# Reading a Minibinder Against Chorismate Mutase, Edit by Edit

The target is a chorismate mutase from a Bacillota bacterium, the enzyme that turns chorismate into prephenate on the way to aromatic amino acids. The sequence used may be one domain of it. Everything said here about structure and binding is computed, not measured.

Target sequence: MVIIAIRGATTCSANSKGSILEATTELLRAIITLNEVENTEIVSMLFTATPDITAAFPAQAARMIGLTDIPLMGAQELAVEGAPKLCIRVMLHTTQSKERSEVRHVYLNGTRVLRPDLVQKEARFEQD

The binder is a minibinder of 63 residues.

Starting design: GKRRRFIPPMPISEEKAERIAKTMARNWDILFGVPKEEYSPEDIEFEFEYDENGNVVRIIGEN

The two are predicted to dock like this:
Amino acid sequence: MVIIAIRGATTCSANSKGSILEATTELLRAIITLNEVENTEIVSMLFTATPDITAAFPAQAARMIGLTDIPLMGAQELAVEGAPKLCIRVMLHTTQSKERSEVRHVYLNGTRVLRPDLVQKEARFEQD
Amino acid sequence: GKRRRFIPPMPISEEKAERIAKTMARNWDILFGVPKEEYSPEDIEFEFEYDENGNVVRIIGEN
């Protein structure tokens, strides 16, 4: 049995409950879809938020979309000078049978500048 | 019905797109806020949009 880590990052538009939870929900949905993750395969999720995020717990987004039986933890991101503002990261651990090269990490919104090789493309959802 | 689209960050194989579509169908409630009692995964119809190389660039589902 192998545990695989999937990482994601995004930024929210403001330090507000709505913006934080919307951005985190968008990130989780992209991770789940792109990596074909089933709820029963998720071992745990660790969220970090930069110090300018104080209005909500990003991990609550997981509860809101129905991921209710998964251990979740949140932590403050290191306050490094020059680091992205209003930034939320997640590390998701899963029991999927995948090689590390098959894992697709997700970088949305303002975090795409940290991966210039991905800057023009991000996983996203649209509706009519 | 409403059309819901997933746009992968890079073109993907048809085989991977089919697996993602199944994931989308099973998690329609999580992904689009549609309560489980309001849909059946098997009723969701999927279309793929392809690039010139035959890879999938958009997955379109309709409930």
């Amino acid at each position: 049995m192998v545990i695989i880590a999937i990482r994601g990052a995004t930024t929210c538009s403001a330090n507000s409950k709505g913006s934080i939870l919307e951005a985190t929900t968008e990130l989780l949905r992209a991770i789940i879809t792109l990596n074909e993750v089933e709820n029963t395969e998720i071992v745990s999720m660790l969220f970090t938020a930069t110090p300018d995020i104080t209005a909500a717990f990003p991990a609550q987004a997981a509860r809101m979309i129905g991921l209710t039986d998964i251990p979740l933890m949140g932590a403050q991101e290191l306050a490094v000078e020059g680091a992205p503002k209003l930034c939320i990261r997640v590390m998701l651990h899963t029991t999927q049978s995948k090689e590390r090269s098959e894992v697709r990490h997700v970088y949305l919104n303002g975090t795409r500048v940290l991966r210039p090789d991905l800057v023009q493309k991000e996983a996203r959802f649209e509706q009519d | 019905g409403k059309r819901r689209r997933f746009i992968p960050p890079m073109p993907i194989s048809e085989e991977k797109a089919e697996r993602i579509a199944k994931t989308m169908a099973r998690n329609w409630d999580i992904l689009f806020g549609v309560p489980k009692e309001e849909y059946s995964p098997e009723d969701i119809e999927f279309e793929f949009e392809y690039d010139e190389n035959g890879n999938v660039v958009r997955i379109i589902g309709e409930n």

How does it sit? The binder's first strand, R3 to I7, lies along the target strand R124 to Q127 and pairs with it backbone to backbone, with R3 reaching D128. On that strand F6 rests against the target's T33, L34, A123 and F125, while R5 forms a salt bridge with D128. P9, in the loop that follows, leans on L34, E122 and A123.

The binder's first helix covers the rest. K16 and R19 form salt bridges with the target's E36, and R26 forms one with E38. M24 touches T33, I30 meets I65, and F32 meets F125. The backbones of I30 and L31 hydrogen-bond to R29.

Each design below changes the reference, meaning the best design so far.

## I to Y at position 20, F to Q at position 32

Q: Both residues are on the binder's first helix. I20 lightly touches the target's T33, L34 and E36, and F32 lies against F125. What happens when I20 becomes a larger aromatic and F32 a polar amide?

A: The design is predicted to bind much more weakly, and the reference stays. The model finds no pose it trusts, so new contacts can't be read. Q32 probably suits the aromatic F125 poorly, but the two edits can't be separated.

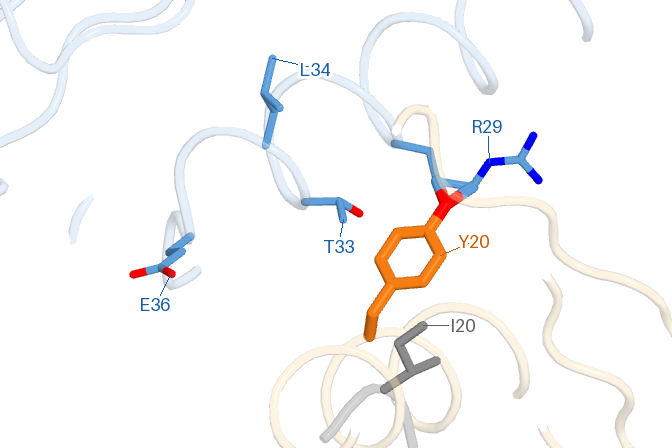
I to Y at position 20, with the old side chain in gray, the new one in orange and the target's R29, T33, L34 and E36 in blue. Dashes in these pictures mark polar contacts in a single prediction; only those that persist from model to model count as bonds in the text.

## F to L at position 6, I to Q at position 30

Q: F6, on the strand, rests against the target's T33, L34, A123 and F125. I30, on the helix, meets I65 and hydrogen-bonds to R29 through its backbone. Can a smaller greasy residue and a polar one take their places?

A: A large predicted loss follows, again without a reliable pose, and the reference is unchanged. Likely L6 fills less space than the aromatic ring and Q30 is too polar for I65, though the shares are unknown.

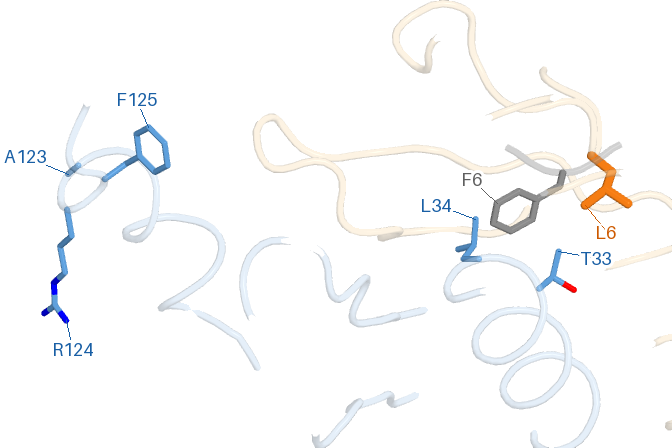
F to L at position 6, with the target's T33, L34, A123, R124 and F125.

## P to H at position 8

Q: P8 sits in the loop after the strand and only grazes the target's L34 and A123. How much can a histidine matter here?

A: A great deal, by prediction: this single edit brings a large loss, and the reference stands. No dependable pose emerges. Histidine lacks proline's stiffness, which may help hold the loop, but the light contacts don't explain so large an effect.

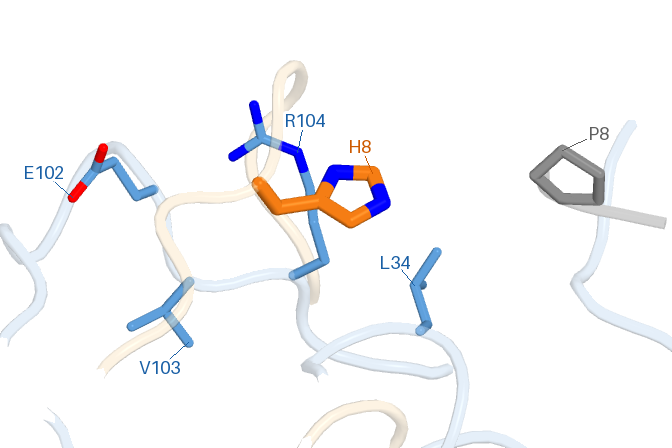
P to H at position 8, laid onto the earlier design's pose, with the target's L34, E102, V103 and R104.

## R to E at position 5, I to V at position 7

Q: Both residues are on the pairing strand. R5 lies against the target's E126 and forms a salt bridge with D128; I7 rests against R124 and E126. What if R5 turns negative and I7 loses a little bulk?

A: The design is predicted to bind far more weakly, so neither edit is kept. The predicted pose can't be relied on. The likeliest trouble is E5, a negative charge facing the acidic E126 and D128, but V7 came along with it.

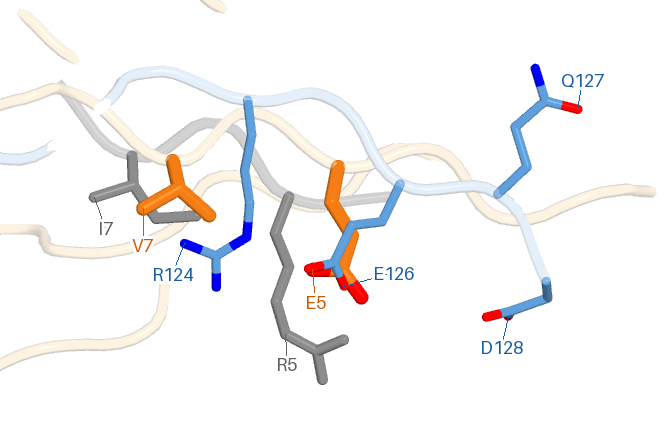
R to E at position 5 and I to V at position 7, with the target's R124, E126, Q127 and D128.

## D to H at position 29

Q: D29 is on the helix and has no steady contact with the target. Does replacing its negative charge with a histidine change anything?

A: It does: the design is predicted to bind more tightly, and H29 joins the reference. The new side chain only brushes the target's I65. That slight touch hardly explains the gain, so the cause stays open.

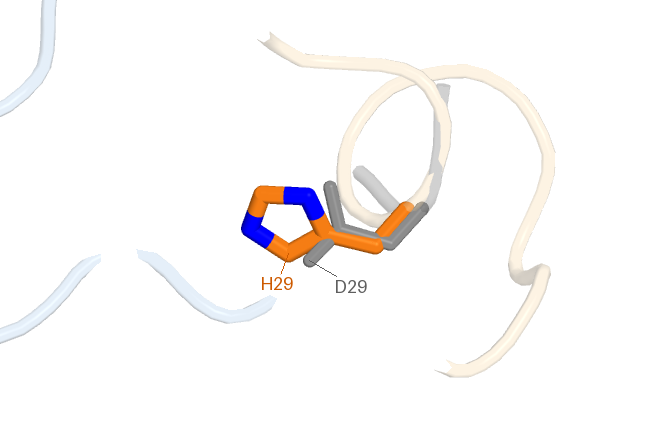
D to H at position 29, where no target residue is close enough to be drawn.

## R to E at position 5, F to Y at position 32

Q: With H29 in place, R5 still pairs with the target's E126 and rests against it, and F32 still lies on F125. How does the reference take a charge reversal at 5 and an added hydroxyl at 32?

A: Badly, with a large predicted loss and no convincing pose; the reference holds. E5 again puts like charge beside E126, a probable cause, while Y32 may add unwanted polarity at F125.

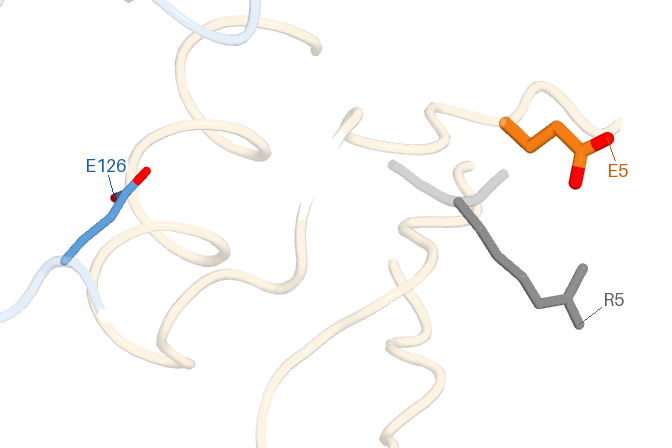
R to E at position 5, with the target's E126.

## K to E at position 2, F to A at position 6

Q: K2, in the loop before the strand, touches nothing steadily. F6 lies against the target's T33, L34, A123 and F125. What remains if K2 turns acidic and F6 shrinks to a methyl group?

A: Too little, it seems: binding is predicted to be much weaker, the pose is uncertain, and the reference is kept. A6 is probably too small to cover what the aromatic ring covered, though E2 may contribute.

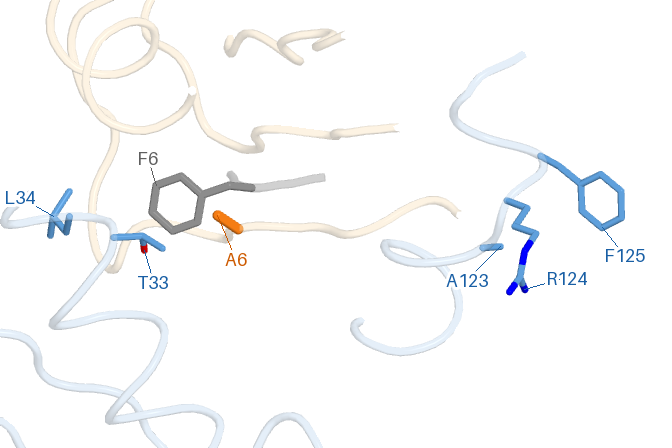
F to A at position 6, with the target's T33, L34, A123, R124 and F125.

## R to G at position 4, L to F at position 31

Q: R4, on the strand, hydrogen-bonds to the target's Q127 and rests against it. L31, on the helix, lies against R29 and hydrogen-bonds to it through its backbone. What do a missing side chain and a larger aromatic one do?

A: Another large predicted loss, with no pose to rely on, leaves the reference as it was. G4 has no side chain to reach Q127, which is a likely cost; the part played by F31 can't be told.

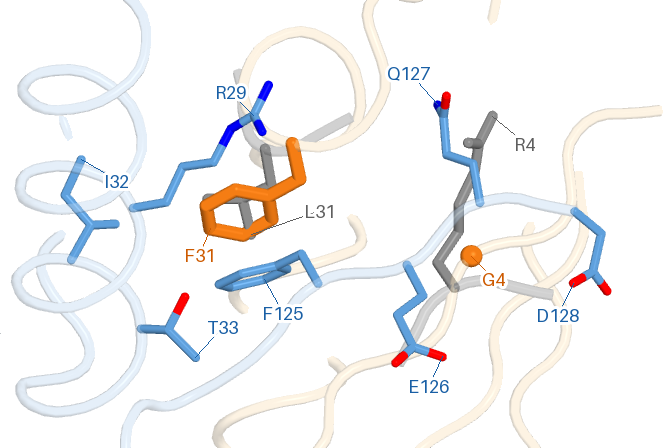
L to F at position 31 and R to G at position 4, with the target's R29, I32, T33, F125, E126, Q127 and D128.

## T to H at position 23, V to I at position 34

Q: T23, on the helix, rests against the target's E36. V34, in a loop, has no steady contact. Does a larger, ring-bearing side chain at 23 find more to hold, with a slightly bigger one at 34?

A: This design is predicted to bind more tightly, so H23 and I34 join H29 in the reference. H23 rests against I32, E36 and V37, and its side chain hydrogen-bonds to the backbone of V37. Meanwhile K16 gives up its bonds to L34 and E36 and ends near the like-charged R104. H23's wider reach may explain the gain; I34 still touches nothing, but was never tested apart.

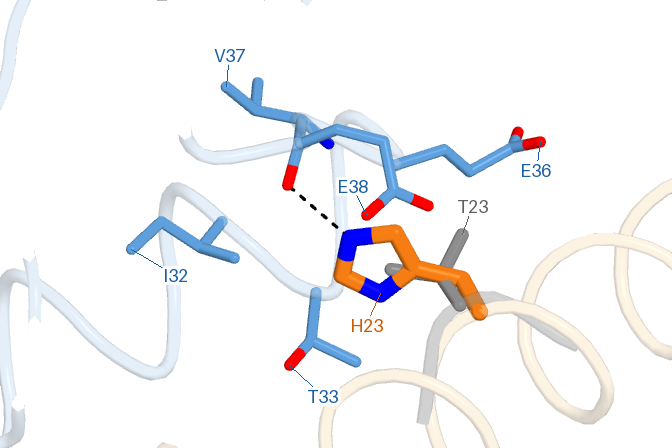
T to H at position 23, with the target's I32, T33, E36, V37 and E38.

## R to Q at position 4, I to Y at position 30

Q: In the new reference R4 only skims the target's E126 and Q127, while I30 still meets I65 and hydrogen-bonds to R29 through its backbone. What if R4 loses its charge and I30 becomes a tyrosine?

A: The design is predicted to bind more weakly, and the reference stays. Y30 moves to I32, N39 and L67, and its side chain hydrogen-bonds to the backbone of V37, but the contacts with R29 and I65 are gone. Q4 lies on F125, and R3 no longer pairs with D128. The new contacts apparently don't repay the lost ones.

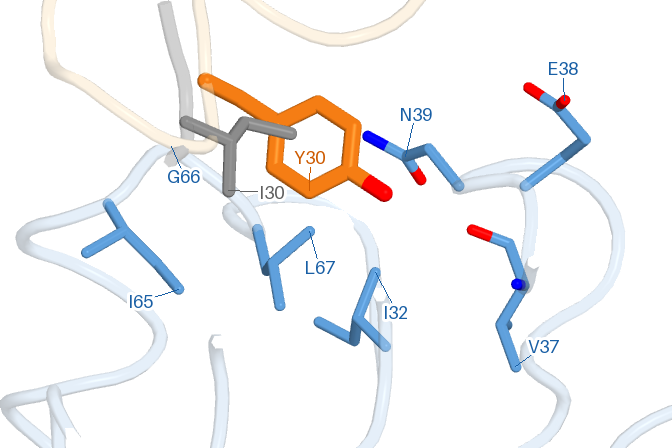
I to Y at position 30, with the target's I32, V37, E38, N39, I65, G66 and L67.

## I to V at position 7, L to E at position 31

Q: I7 pairs with the target's R124 and rests against R124 and E126. L31 lies against R29 and F125, and its backbone hydrogen-bonds to R29. Would an acid at 31, facing an arginine, pay off?

A: The salt bridge between E31 and R29 does form, yet the design is predicted to bind far more weakly and is dropped. E31 loses F125 and the backbone bond to R29, and V7 no longer rests against R124. A charged side chain probably suits the aromatic F125 poorly, though V7 may share the blame.

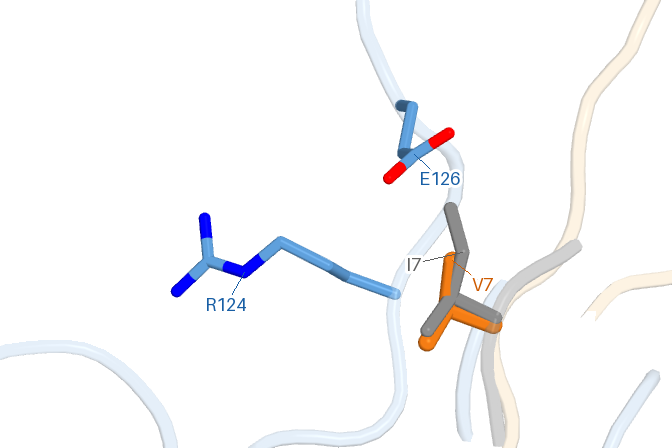
I to V at position 7, with the target's R124 and E126.

## R to M at position 4, R to K at position 5

Q: R4 skims the target's E126 and Q127; R5 pairs with E126 and forms a salt bridge with D128. One edit removes a positive charge and the other keeps it. What follows?

A: A plain predicted loss, and the reference is retained. K5 keeps every contact R5 had. M4 lies against F125 and Q127, while R3 trades its backbone pairing with D128 for a salt bridge. The missing positive charge at 4, beside the acidic E126, is a possible reason.

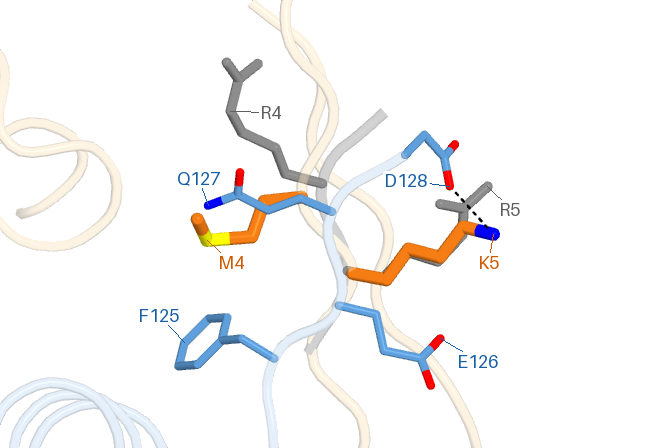
R to K at position 5 and R to M at position 4, with the target's F125, E126, Q127 and D128.

## R to N at position 26, L to W at position 31

Q: R26, on the helix, forms a salt bridge with the target's E38, and L31 lies against R29 and F125. Can a much larger aromatic at 31 make up for a shorter, neutral residue at 26?

A: Not by prediction: the loss is large, and the reference remains. W31 does spread over R29, I32, T33 and F125, and K16 regains its bonds to L34 and E36. But N26 touches nothing, since a neutral side chain can't form a salt bridge with E38, and F6 loses L34.

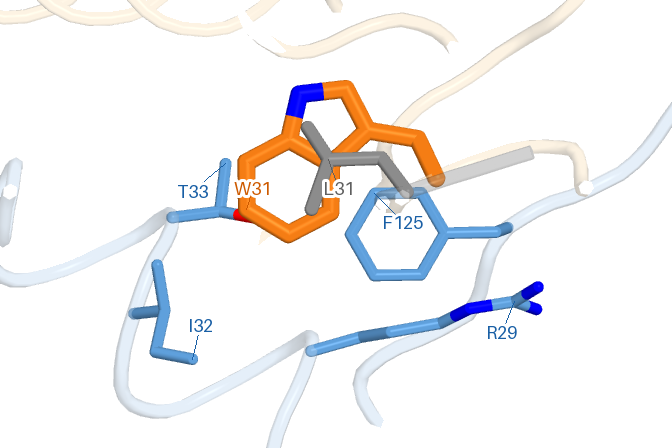
L to W at position 31, with the target's R29, I32, T33 and F125.

## L to V at position 31, R to K at position 58

Q: L31 keeps its place against the target's R29 and F125. R58, on the binder's third strand, just reaches E126. What if the first gets smaller and the second changes but stays positive?

A: The design is predicted to bind more tightly, so V31 and K58 enter the reference. V31 keeps F125 and the backbone bond to R29, and K58 touches E126 as lightly as before. K16 regains its hydrogen bond to L34's backbone and its salt bridge with E36. That recovery may account for the gain, but neither edit can claim it alone.

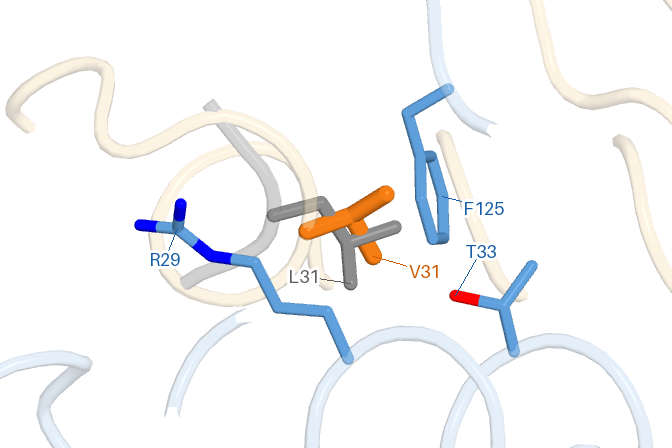
L to V at position 31, with the target's R29, T33 and F125.

## M to H at position 24

Q: M24, on the helix, rests against the target's T33. Histidine helped fill the reference at 23; what does it do one residue along?

A: This one edit brings a large predicted loss, and M24 stays. H24 still touches T33, so the change shows elsewhere: K16 loses L34 and E36 again and nears R104, and P9 stops pairing with K121. Histidine is more polar than methionine, which may matter, but the contact at 24 itself doesn't explain the drop.

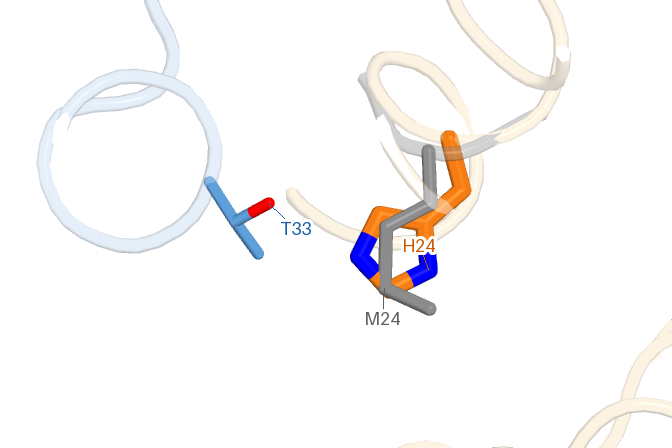
M to H at position 24, with the target's T33.

## I to L at position 7

Q: I7 pairs with the target's R124 and rests against R124 and E126. Does it matter if the same greasy bulk is arranged differently?

A: Hardly: predicted binding is about the same, and the reference keeps I7. L7 makes the same contacts, as might be expected of two hydrophobic side chains of equal size.

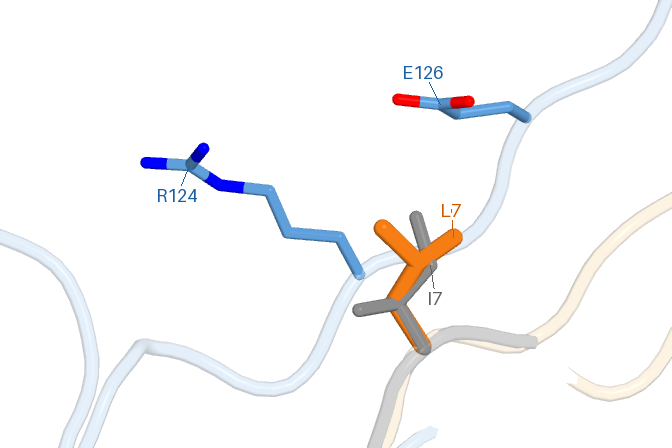
I to L at position 7, with the target's R124 and E126.

## H to K at position 23, R to Y at position 26

Q: H23 rests against the target's I32, E36 and V37 and hydrogen-bonds to V37's backbone, while R26 forms a salt bridge with E38. Can a lysine at 23 take over the charge that 26 gives up?

A: In part. K23 does form a salt bridge with E38, yet the design is predicted to bind much more weakly and the reference stands. K23 loses I32 and V37, Y26 touches nothing, and N27 drops its hydrogen bond to E38. One salt bridge seems to be traded for another, with other contacts lost.

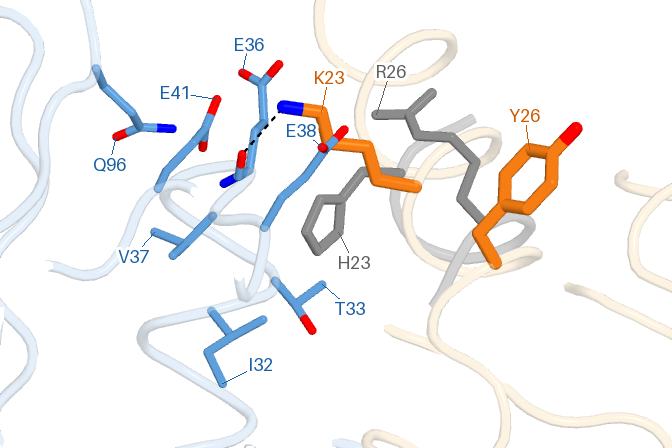
H to K at position 23 and R to Y at position 26, with the target's I32, T33, E36, V37, E38, E41 and Q96.

## H to T at position 23, I to D at position 30

Q: Here 23 returns to its original threonine, giving up H23's contacts with the target's I32, E36 and V37. I30, which meets I65, becomes an acid. How does the interface respond?

A: With a large predicted loss and no firm pose, so both edits are discarded. D30 puts a charge where a greasy side chain met I65, a likely problem, and T23 offers less than H23 did.

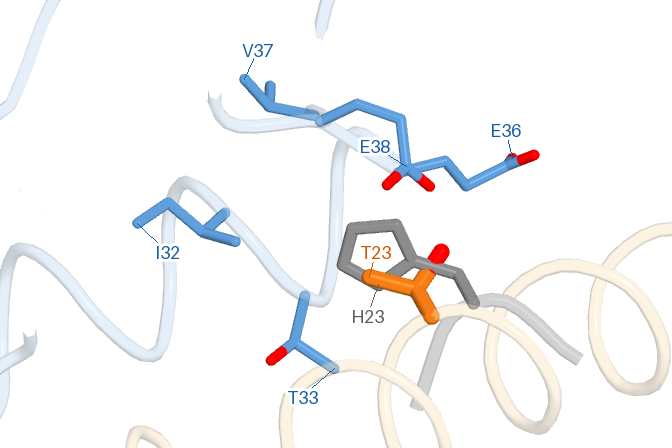
H to T at position 23, with the target's I32, T33, E36, V37 and E38.

## F to L at position 6, P to Y at position 9

Q: F6 lies against the target's T33, L34, A123 and F125. P9 rests against L34, Q120, E122 and A123, and pairs with K121 through its backbone. Could a bulky tyrosine at 9 cover for a smaller residue at 6?

A: The prediction says no: binding is far weaker, and the reference is unchanged. Y9 keeps its pairing with K121 and reaches R104, but loses Q120 and A123. L6 touches only F125, probably because it is smaller than phenylalanine, and R5 no longer rests against E126.

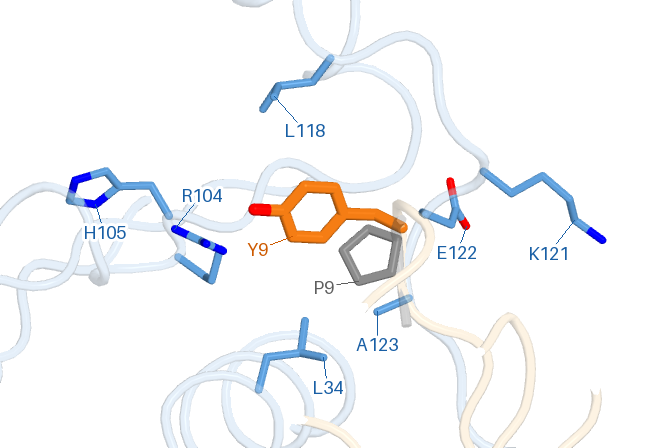
P to Y at position 9, with the target's L34, R104, H105, L118, K121, E122 and A123.

## The best design overall

The last reference is the best of the series. It carries H23, H29, V31, I34 and K58, and is predicted to bind far more tightly than the starting design, through an interface modelled with confidence.

Final design: GKRRRFIPPMPISEEKAERIAKHMARNWHIVFGIPKEEYSPEDIEFEFEYDENGNVVKIIGEN

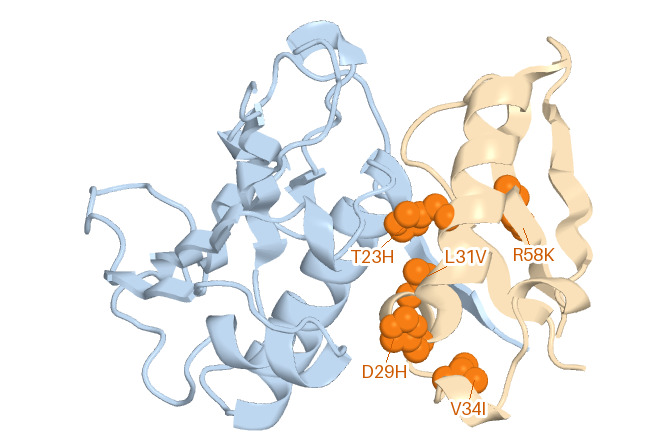
The whole final complex, with the target in pale blue, the binder in pale orange and the side chains that differ from the start as orange spheres.

## What this target wants from a binder

On the strand, the predictions favor F6, whose large aromatic ring covers T33, L34, A123 and F125; L and A both appear only in losing designs, though always beside another edit. Position 5 calls for positive charge near E126 and D128. K keeps R's contacts there, and E is best avoided. At 4, arginine has no proven substitute. Position 7 takes I or L equally well, while V remains doubtful.

On the helix, positive charge at 16, 19 and 26 answers the acidic E36 and E38. Position 23 favors histidine, which reaches I32, E36 and V37. Position 30 favors isoleucine against I65, and 31 a small greasy residue such as V beside F125; larger, aromatic or charged choices there all came in losing pairs. F32 is best left alone, and so is M24, where histidine alone is costly.

In the loop, P8 should stay, since changing it alone is predicted to cost a great deal, and P9 is safest unchanged. H29 helps by prediction, for reasons the contacts don't show. Above all, avoid acids facing E126 and D128, and polar or charged side chains where the binder meets F125 and I65.